A tryptophan in a loop was the most distinctive residue of this site, the bulkiest side chain in a patch that mixed greasy residues with both acids and lysines. The target was Immunity protein 53 from Flavobacteriales, and the binder was an antibody Fv made of a heavy chain (VH) and a light chain (VL). Structures and outcomes alike were computed, not measured: a model scored predicted interfaces, and the changes in binding are its estimates.

Target sequence: MLKWFEEWFYNQCNEDWEHGYGIKIETIDNPGWEITIDLENTKINLEKIDWILIGDYENSWVGYKIEEKKFNGACSPKNLNILIQIFKEINDFGLVDVSKISSLLK

Starting binder: VH: EVKLVESGGGLVQPGGSLSLSCAASGFDFDSYPMTWVRQPPGKALEWLALILMKKFNYTTEYSASVKGRFTISRDNSQSILYLQMNALRAEDSATYYCTRFGTVEPSLAYWGQGTTLTVSS VL: DIQMTQSPASLSVSVGETVTITCRATKNEDIVVAWYQQKQGRSPQLLVYADDQLFDGVPSRFSGSGSGTQFSLRINSLQSEDFGNYYCQHFLHLRFTFGGGTKLEIK

The predicted pose of the binder on its target:
């Protein structure tokens, strides 16, 4: 999954996008991870998506939204790879295979 | 306002063919996956087919019950979804619904009123 | 594909009661569920998606719950307009699967 994410970032690099936009990955206080991905001038052109949670905040979870041309995702500590997979599915299919994601949560 | 209107249902003999249409309005048609769902009289809902957008090469998927007999397609310039049905059987008698996804979430947020197909000799 | 067992198949209740309809995956694999209402002679309408998210315009007396392989739709303070058929559904590998339905009738 990380190789896919590296390659996706490389494919956005056009001497312009990588200087004004990018990807941010950080830890959060839940505990867990948060990813913010700028979608401006990428191939991803989707309407606003209100926060969608898969799983349970008290145990194992992943969530995402799209707002103002940004993908914002968060997850519990062991699910960073699954959060990246959600982004990959949006990029590749324009939809999220939600039952598959739920079955993969750790 | 999202609007979906199915047409083309009717009476067909076993082994016959029929094409259904769904006219879509009120949204950017090529921005959403589209599906067909049917319901035999007095029975449960059954999903039939899905088609993705142009940028995903119009990828399709079918239920096992109709694969090889039914073909889903779309005309984005006219905002019309199609279902070509061949080798029709009595068990294909149902109301057929055109549906649209809500967002990237694969839930069926919008439904047409349906068109009825009867297959009988 | 993962089939779903929906129960009860039918339920006869009075206005004002609270009802619970269940949906269970037939395999021991986790799923994500949506719920639909279909009144007689009408098209289905989305009630709940992603297990517990109310679709726009759905009254708050409807709620979804559950995780893993078992899910419930709860209707609090049932109204006369709530009678009809209810279906659960999940999506996996580009395929939709519906439950067999629950008919909710006036007692």
């Amino acid at each position: 999954m990380l190789k896919w994410f590296e390659e996706w970032f490389y494919n956005q690099c056009n001497e312009d996008w990588e200087h004004g936009y990018g990807i941010k990955i950080e830890t959060i206080d839940n505990p867990g991870w948060e990813i913010t991905i700028d979608l401006e001038n990428t191939k991803i052109n989707l309407e606003k998506i209100d926060w969608i949670l898969i799983g349970d905040y008290e145990n194992s979870w992943v969530g995402y939204k799209i707002e103002e041309k940004k993908f914002n995702g968060a997850c519990s500590p062991k699910n960073l790879n699954i959060l990246i997979q959600i982004f990959k599915e949006i990029n590749d299919f324009g939809l999220v295979d939600v039952s598959k994601i739920s079955s993969l949560l750790k | 306002e999202v609007k979906l209107v199915e047409s083309g249902g009717g009476l067909v003999q076993p082994g016959g063919s029929l094409s259904l249409s769904c006219a879509a309005s009120g949204f950017d048609f090529d921005s959403y996956p589209m599906t067909w769902v049917r319901q035999p009289p007095g029975k449960a809902l059954e999903w039939l087919a899905l088609i993705l957008m142009k940028k995903f090469n119009y990828t399709t998927e079918y239920s096992a019950s109709v694969k090889g007999r039914f073909t889903i397609s779309r005309d984005n310039s006219q905002s019309i979804l199609y279902l070509q049905m061949n080798a029709l059987r009595a068990e294909d008698s149902a109301t057929y619904y055109c549906t649209r996804f809500g967002t990237v979430e694969p839930s069926l947020a919008y439904w047409g009123q349906g068109t009825t197909l009867t297959v009988s000799s | 594909d993962i089939q779903m067992t929906q129960s009860p198949a039918s339920l006869s209740v009075s206005v004002g009661e609270t009802v619970t309809i269940t949906c269970r995956a037939t395999k021991n694999e986790d799923i994500v569920v949506a719920w639909y209402q279909q009144k007689q002679g009408r098209s289905p309408q989305l009630l709940v998606y992603a297990d517990d998210q109310l679709f726009d315009g759905v009254p708050s007396r409807f709620s979804g719950s559950g995780s893993g392989t078992q899910f419930s739709l709860r209707i609090n303070s049932l109204q006369s307009e709530d009678f009809g058929n209810y279906y659960c559904q999940h999506f996996l590998h580009l395929r939709f699967t519906f439950g067999g339905g629950t008919k909710l009738e006036i007692k």

Residues are numbered sequentially along each chain shown. The tryptophan is target Trp51. Around it lay the loop residues Leu46, Glu47, Ile49 and Val96, the strand residues Ile52 and Tyr64, and the helix residues Phe93, Ser99 and Lys100. The starting binder had no placement the model trusted, so its contacts could not be read. It served as the first incumbent, the design each variant had to beat.

## Variant 1: VH V104A and E105Q

Both mutations fell in CDR-H3, the third heavy-chain loop. The pair was less likely to bind, by the model, and the incumbent stayed. Neither side chain had a reliable contact before or after. V104A removed nonpolar bulk and E105Q removed a negative charge; either loss may have mattered, but the pair could not be separated.

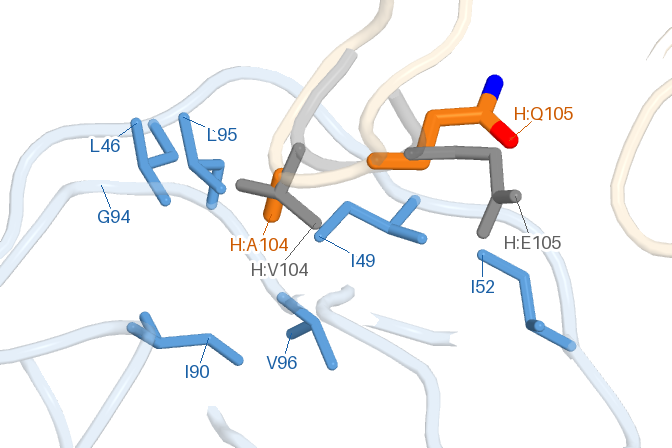
VH V104A and E105Q, with old side chains in gray, new ones in orange and target residues in blue, among them Ile49, Leu95 and Val96. In every panel, a dashed line is a polar contact in that particular model; the text goes by what most predictions agree on, which may be fewer bonds.

## Variant 2: VH V104F, VL V32K and VL F91D

This variant enlarged Val104 and placed charges in two light-chain loops, CDR-L1 and CDR-L3. Computed binding went down, so the incumbent was kept. With no dependable pose on either side, contacts explained nothing. Lysine and aspartate are poorly suited to greasy surroundings, which may have contributed.

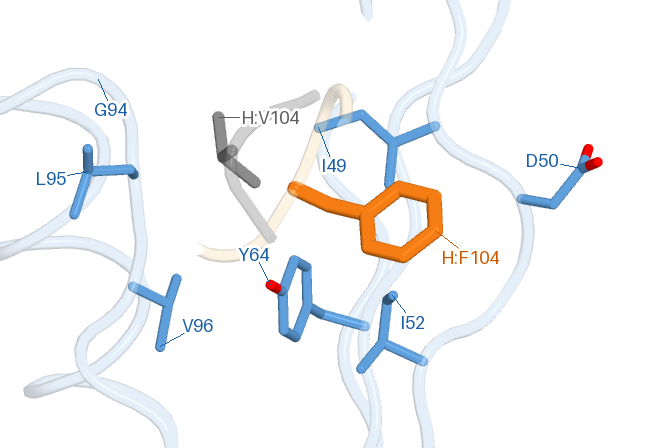
VH V104F near target residues Ile49, Tyr64, Leu95 and Val96.

## Variant 3: VH P33F, K55D and T103I

One mutation was made in each heavy-chain loop. Together they left the design less likely to bind, by the model, and none was carried forward. The contacts remained unreadable. K55D reversed a charge, a drastic change that may have hurt, though P33F and T103I were equally open to blame.

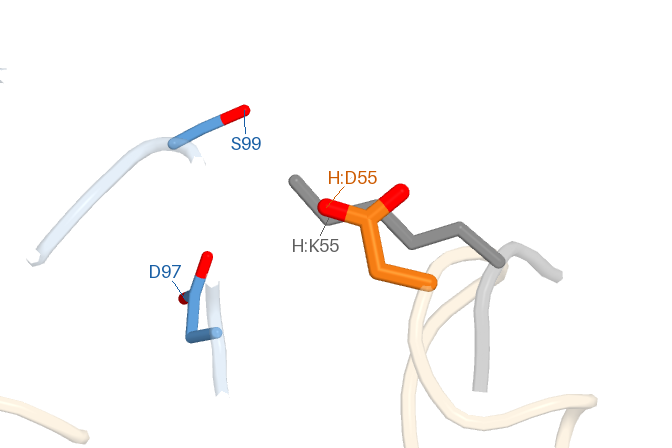
VH K55D, with the old binder laid onto the new pose, near target residues Asp97 and Ser99.

## Variant 4: VH E105S and VL D30L

Here an acid was lost from each chain, one in CDR-H3 and one in CDR-L1. The model's estimate of binding fell, and the incumbent held. No trusted contact existed for either residue, old or new. Losing two negative charges at once may have been costly, but the variant did not show which mattered.

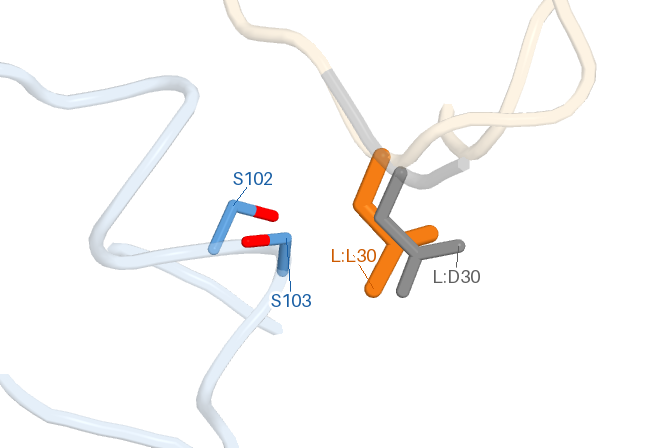
VL D30L near target residues Ser102 and Ser103.

## Variant 5: VH P33A

Pro33 of CDR-H1 was changed alone. Computed binding went down, and proline was retained. As the mutation stood by itself, the loss belonged to it, although no reliable contact accounted for it. Proline is more rigid than alanine, so a looser loop is one possible reason.

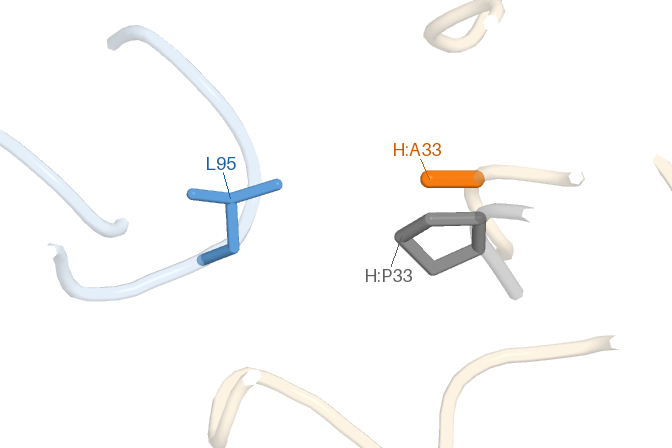
VH P33A near target residue Leu95.

## Variant 6: VH Y32N

Next door in CDR-H1, Tyr32 became asparagine. By the model the variant was less likely to bind, so tyrosine remained. Again no contact could be trusted before or after. The mutation gave up a large aromatic ring for a small polar group, and that loss of surface may explain the drop.

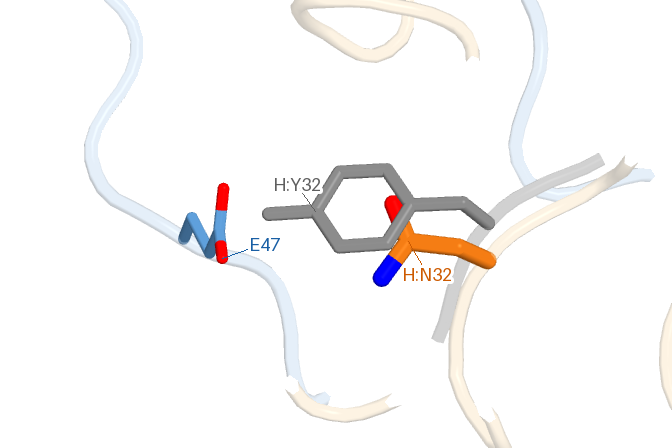
VH Y32N near target residue Glu47.

## Variant 7: VH V104E

Val104 was mutated once more, this time alone and to an acid. Computed binding went down and the incumbent was unchanged. The interface was still unresolved, but the result belonged to this one mutation. A charged side chain probably suited a nonpolar position badly.

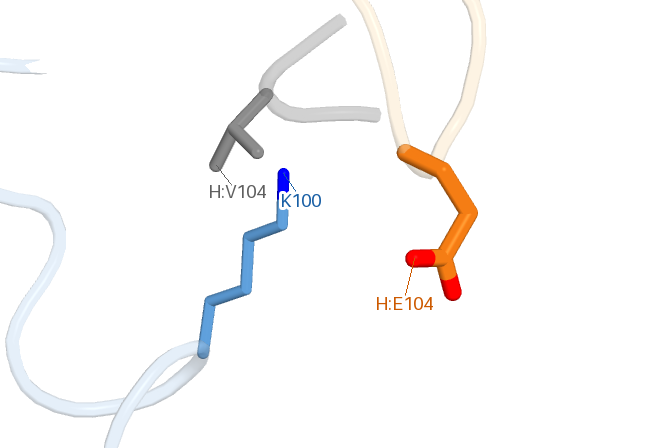
VH V104E, with the old binder laid onto the new pose, near target residue Lys100.

## Variant 8: VL I31L and F91V

These light-chain mutations, in CDR-L1 and CDR-L3, kept both side chains nonpolar. The pair was less likely to bind, by the model, and was dropped. No contact was dependable enough to say why. F91V sacrificed an aromatic ring, perhaps the larger change, while I31L merely altered shape.

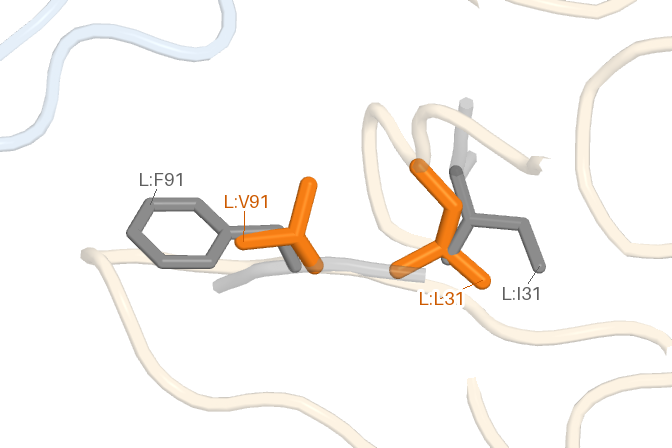
VL F91V and I31L, with the old binder laid onto the new pose and no target residue close enough to be drawn.

## Variant 9: VH E105Q, VL I31L and VL Q53K

Two earlier mutations returned beside a new one in CDR-L2. Computed binding went down, leaving the incumbent in place. None of the three positions had a readable contact. E105Q removed a negative charge and Q53K added a positive one, so the shift in charge may have been unfavorable.

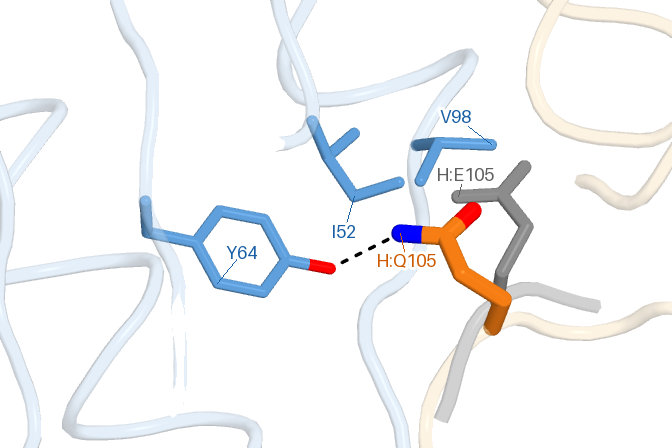
VH E105Q near target residues Ile52, Tyr64 and Val98.

## Variant 10: VH F56Q, VH F101Y and VL L92N

All three mutations made a nonpolar side chain more polar, in CDR-H2, CDR-H3 and CDR-L3. The model judged the variant less likely to bind, and the incumbent stood. Contacts were once more unavailable. Lost greasy surface is a reasonable suspicion, with no way to apportion it.

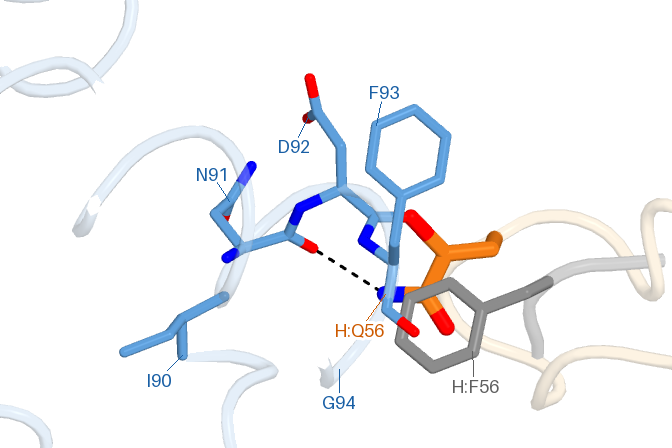
VH F56Q near target residues Asp92, Phe93 and Gly94.

## Variant 11: VL L94F

A single mutation in CDR-L3 exchanged leucine for phenylalanine. The variant was far more likely to bind, by the model, and became the incumbent. Leu94 had no trusted contact; Phe94 was predicted to lie against target Phe93 and Leu95. An aromatic ring probably offered these nonpolar neighbors more surface than leucine had.

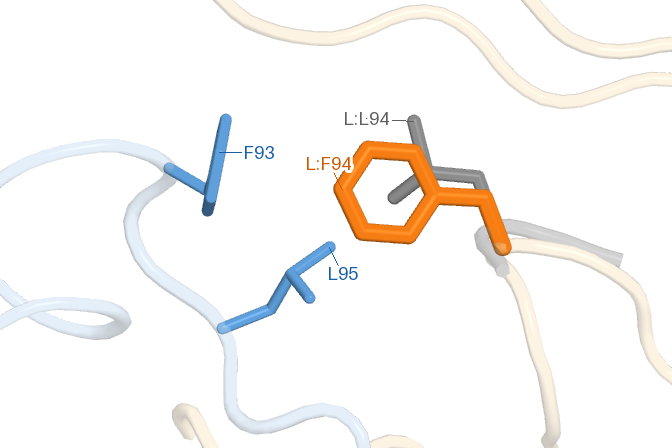
VL L94F near target residues Phe93 and Leu95.

## Variant 12: VH T103N, VL E29I and VL D30F

With L94F in place, one CDR-H3 and two CDR-L1 residues were changed. Computed binding went up, and all three mutations were carried forward. Residue 103 touched target Ile49 before and after, and residue 30 kept its contact with Ser102. Glu29 had no steady contact, while Ile29 lightly grazed Ser103. Elsewhere, VH Val104 gained packing on Tyr64. Replacing two acids with nonpolar side chains may have helped, but the three effects were not separated.

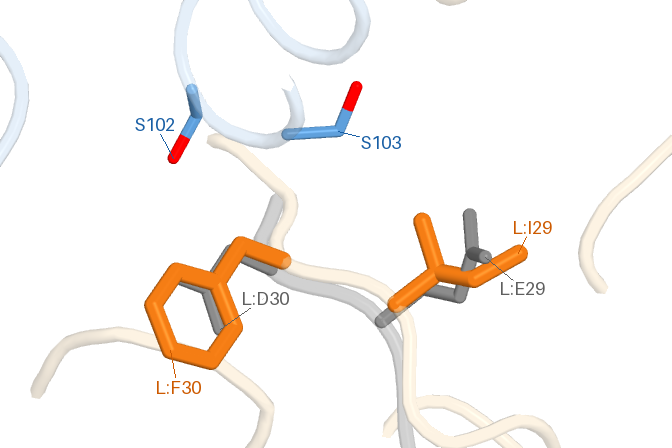
VL D30F and E29I near target residues Ser102 and Ser103.

## Variant 13: VH Y32H, K55Q and V104A

This variant altered all three heavy-chain loops. It was less likely to bind, by the model, so the incumbent was kept. Val104 had packed on Leu46, Tyr64, Ile90, Gly94, Leu95 and Val96, with a backbone hydrogen bond to Val96; Ala104 kept only a contact with Ile49. Lys55 lost its hydrogen bond to the backbone of Lys43, and Gln55 just grazed that residue. Residue 32 met Glu47 only lightly either way. Alanine's smaller nonpolar surface is a likely part of the loss, though the mutations came together.

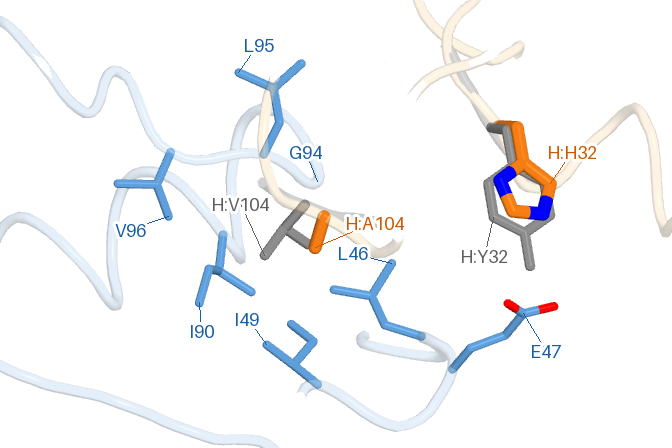
VH V104A and Y32H near target residues Leu46, Glu47, Ile90, Leu95 and Val96.

## Variant 14: VL L92E

Leu92 of CDR-L3 was changed alone, to glutamate. Computed binding went down sharply, and leucine was retained. Leu92 had packed on Ser99 and Lys100; with Glu92 the model no longer gave a placement it trusted. An acid might have been expected to suit Lys100, so charge attraction evidently did not make up for the lost nonpolar side chain.

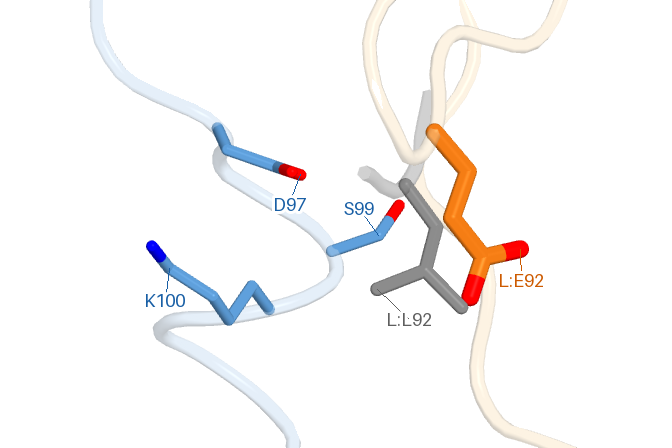
VL L92E near target residues Asp97, Ser99 and Lys100.

## Variant 15: VH S31L and VL Q53N

The mutations lay in CDR-H1 and CDR-L2. Computed binding went up, and both were carried forward. Ser31 had no steady contact, and Leu31 made only a glancing one with Asn45. Gln53 had brushed Trp51, whereas Asn53 formed a hydrogen bond to that residue's backbone. The new bond is the clearer candidate for the gain, but the pair was not split.

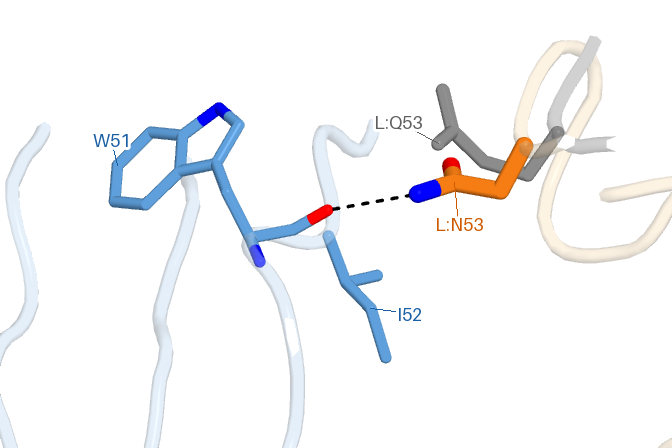
VL Q53N near target residues Trp51 and Ile52.

## The best design

The last incumbent was the overall best, far more likely to bind than the starting binder, by the model, and with a confidently predicted interface. It carried VH S31L and T103N with VL E29I, D30F, Q53N and L94F.

Best design: VH: EVKLVESGGGLVQPGGSLSLSCAASGFDFDLYPMTWVRQPPGKALEWLALILMKKFNYTTEYSASVKGRFTISRDNSQSILYLQMNALRAEDSATYYCTRFGNVEPSLAYWGQGTTLTVSS VL: DIQMTQSPASLSVSVGETVTITCRATKNIFIVVAWYQQKQGRSPQLLVYADDNLFDGVPSRFSGSGSGTQFSLRINSLQSEDFGNYYCQHFLHFRFTFGGGTKLEIK

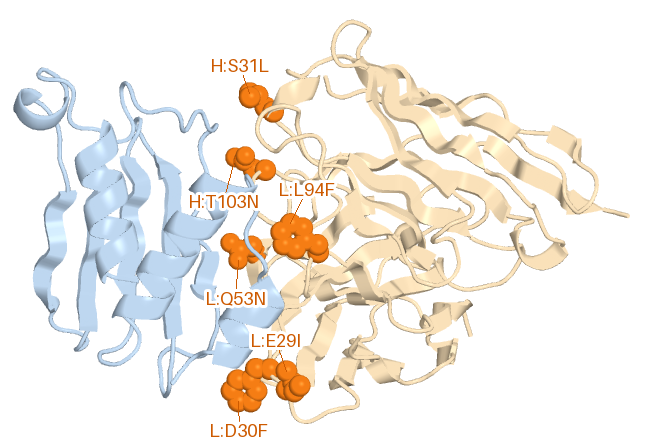
The whole final complex, with the target in pale blue, the binder in pale orange and the side chains that differ from the start as orange spheres.

## What this target wants from a binder

The predictions favor a nonpolar center. VH Val104 packed on seven target residues, from Leu46 to Val96, and bonded to Val96 through its backbone. Glutamate alone lowered computed binding there; alanine and phenylalanine did so only in company, so a medium-sized nonpolar side chain is the safest choice.

At VL 94 they favor an aromatic ring against Phe93 and Leu95, the best-isolated gain. VL 92 calls for a nonpolar side chain over Ser99 and Lys100, and an acid is to be avoided. VH Phe56 and VL Phe91 also packed in the final interface, and their replacements fared badly, though never alone.

Polar groups appear useful at the rim. VH Tyr32 bonded to Glu47, and asparagine alone was unfavorable. VH Lys55 and VL Asn53 bonded to the backbones of Lys43 and Trp51, but the evidence for both came from combined mutations. So did that for phenylalanine at VL 30 and asparagine at VH 103. VH Pro33 is best kept, although the final contacts do not show why.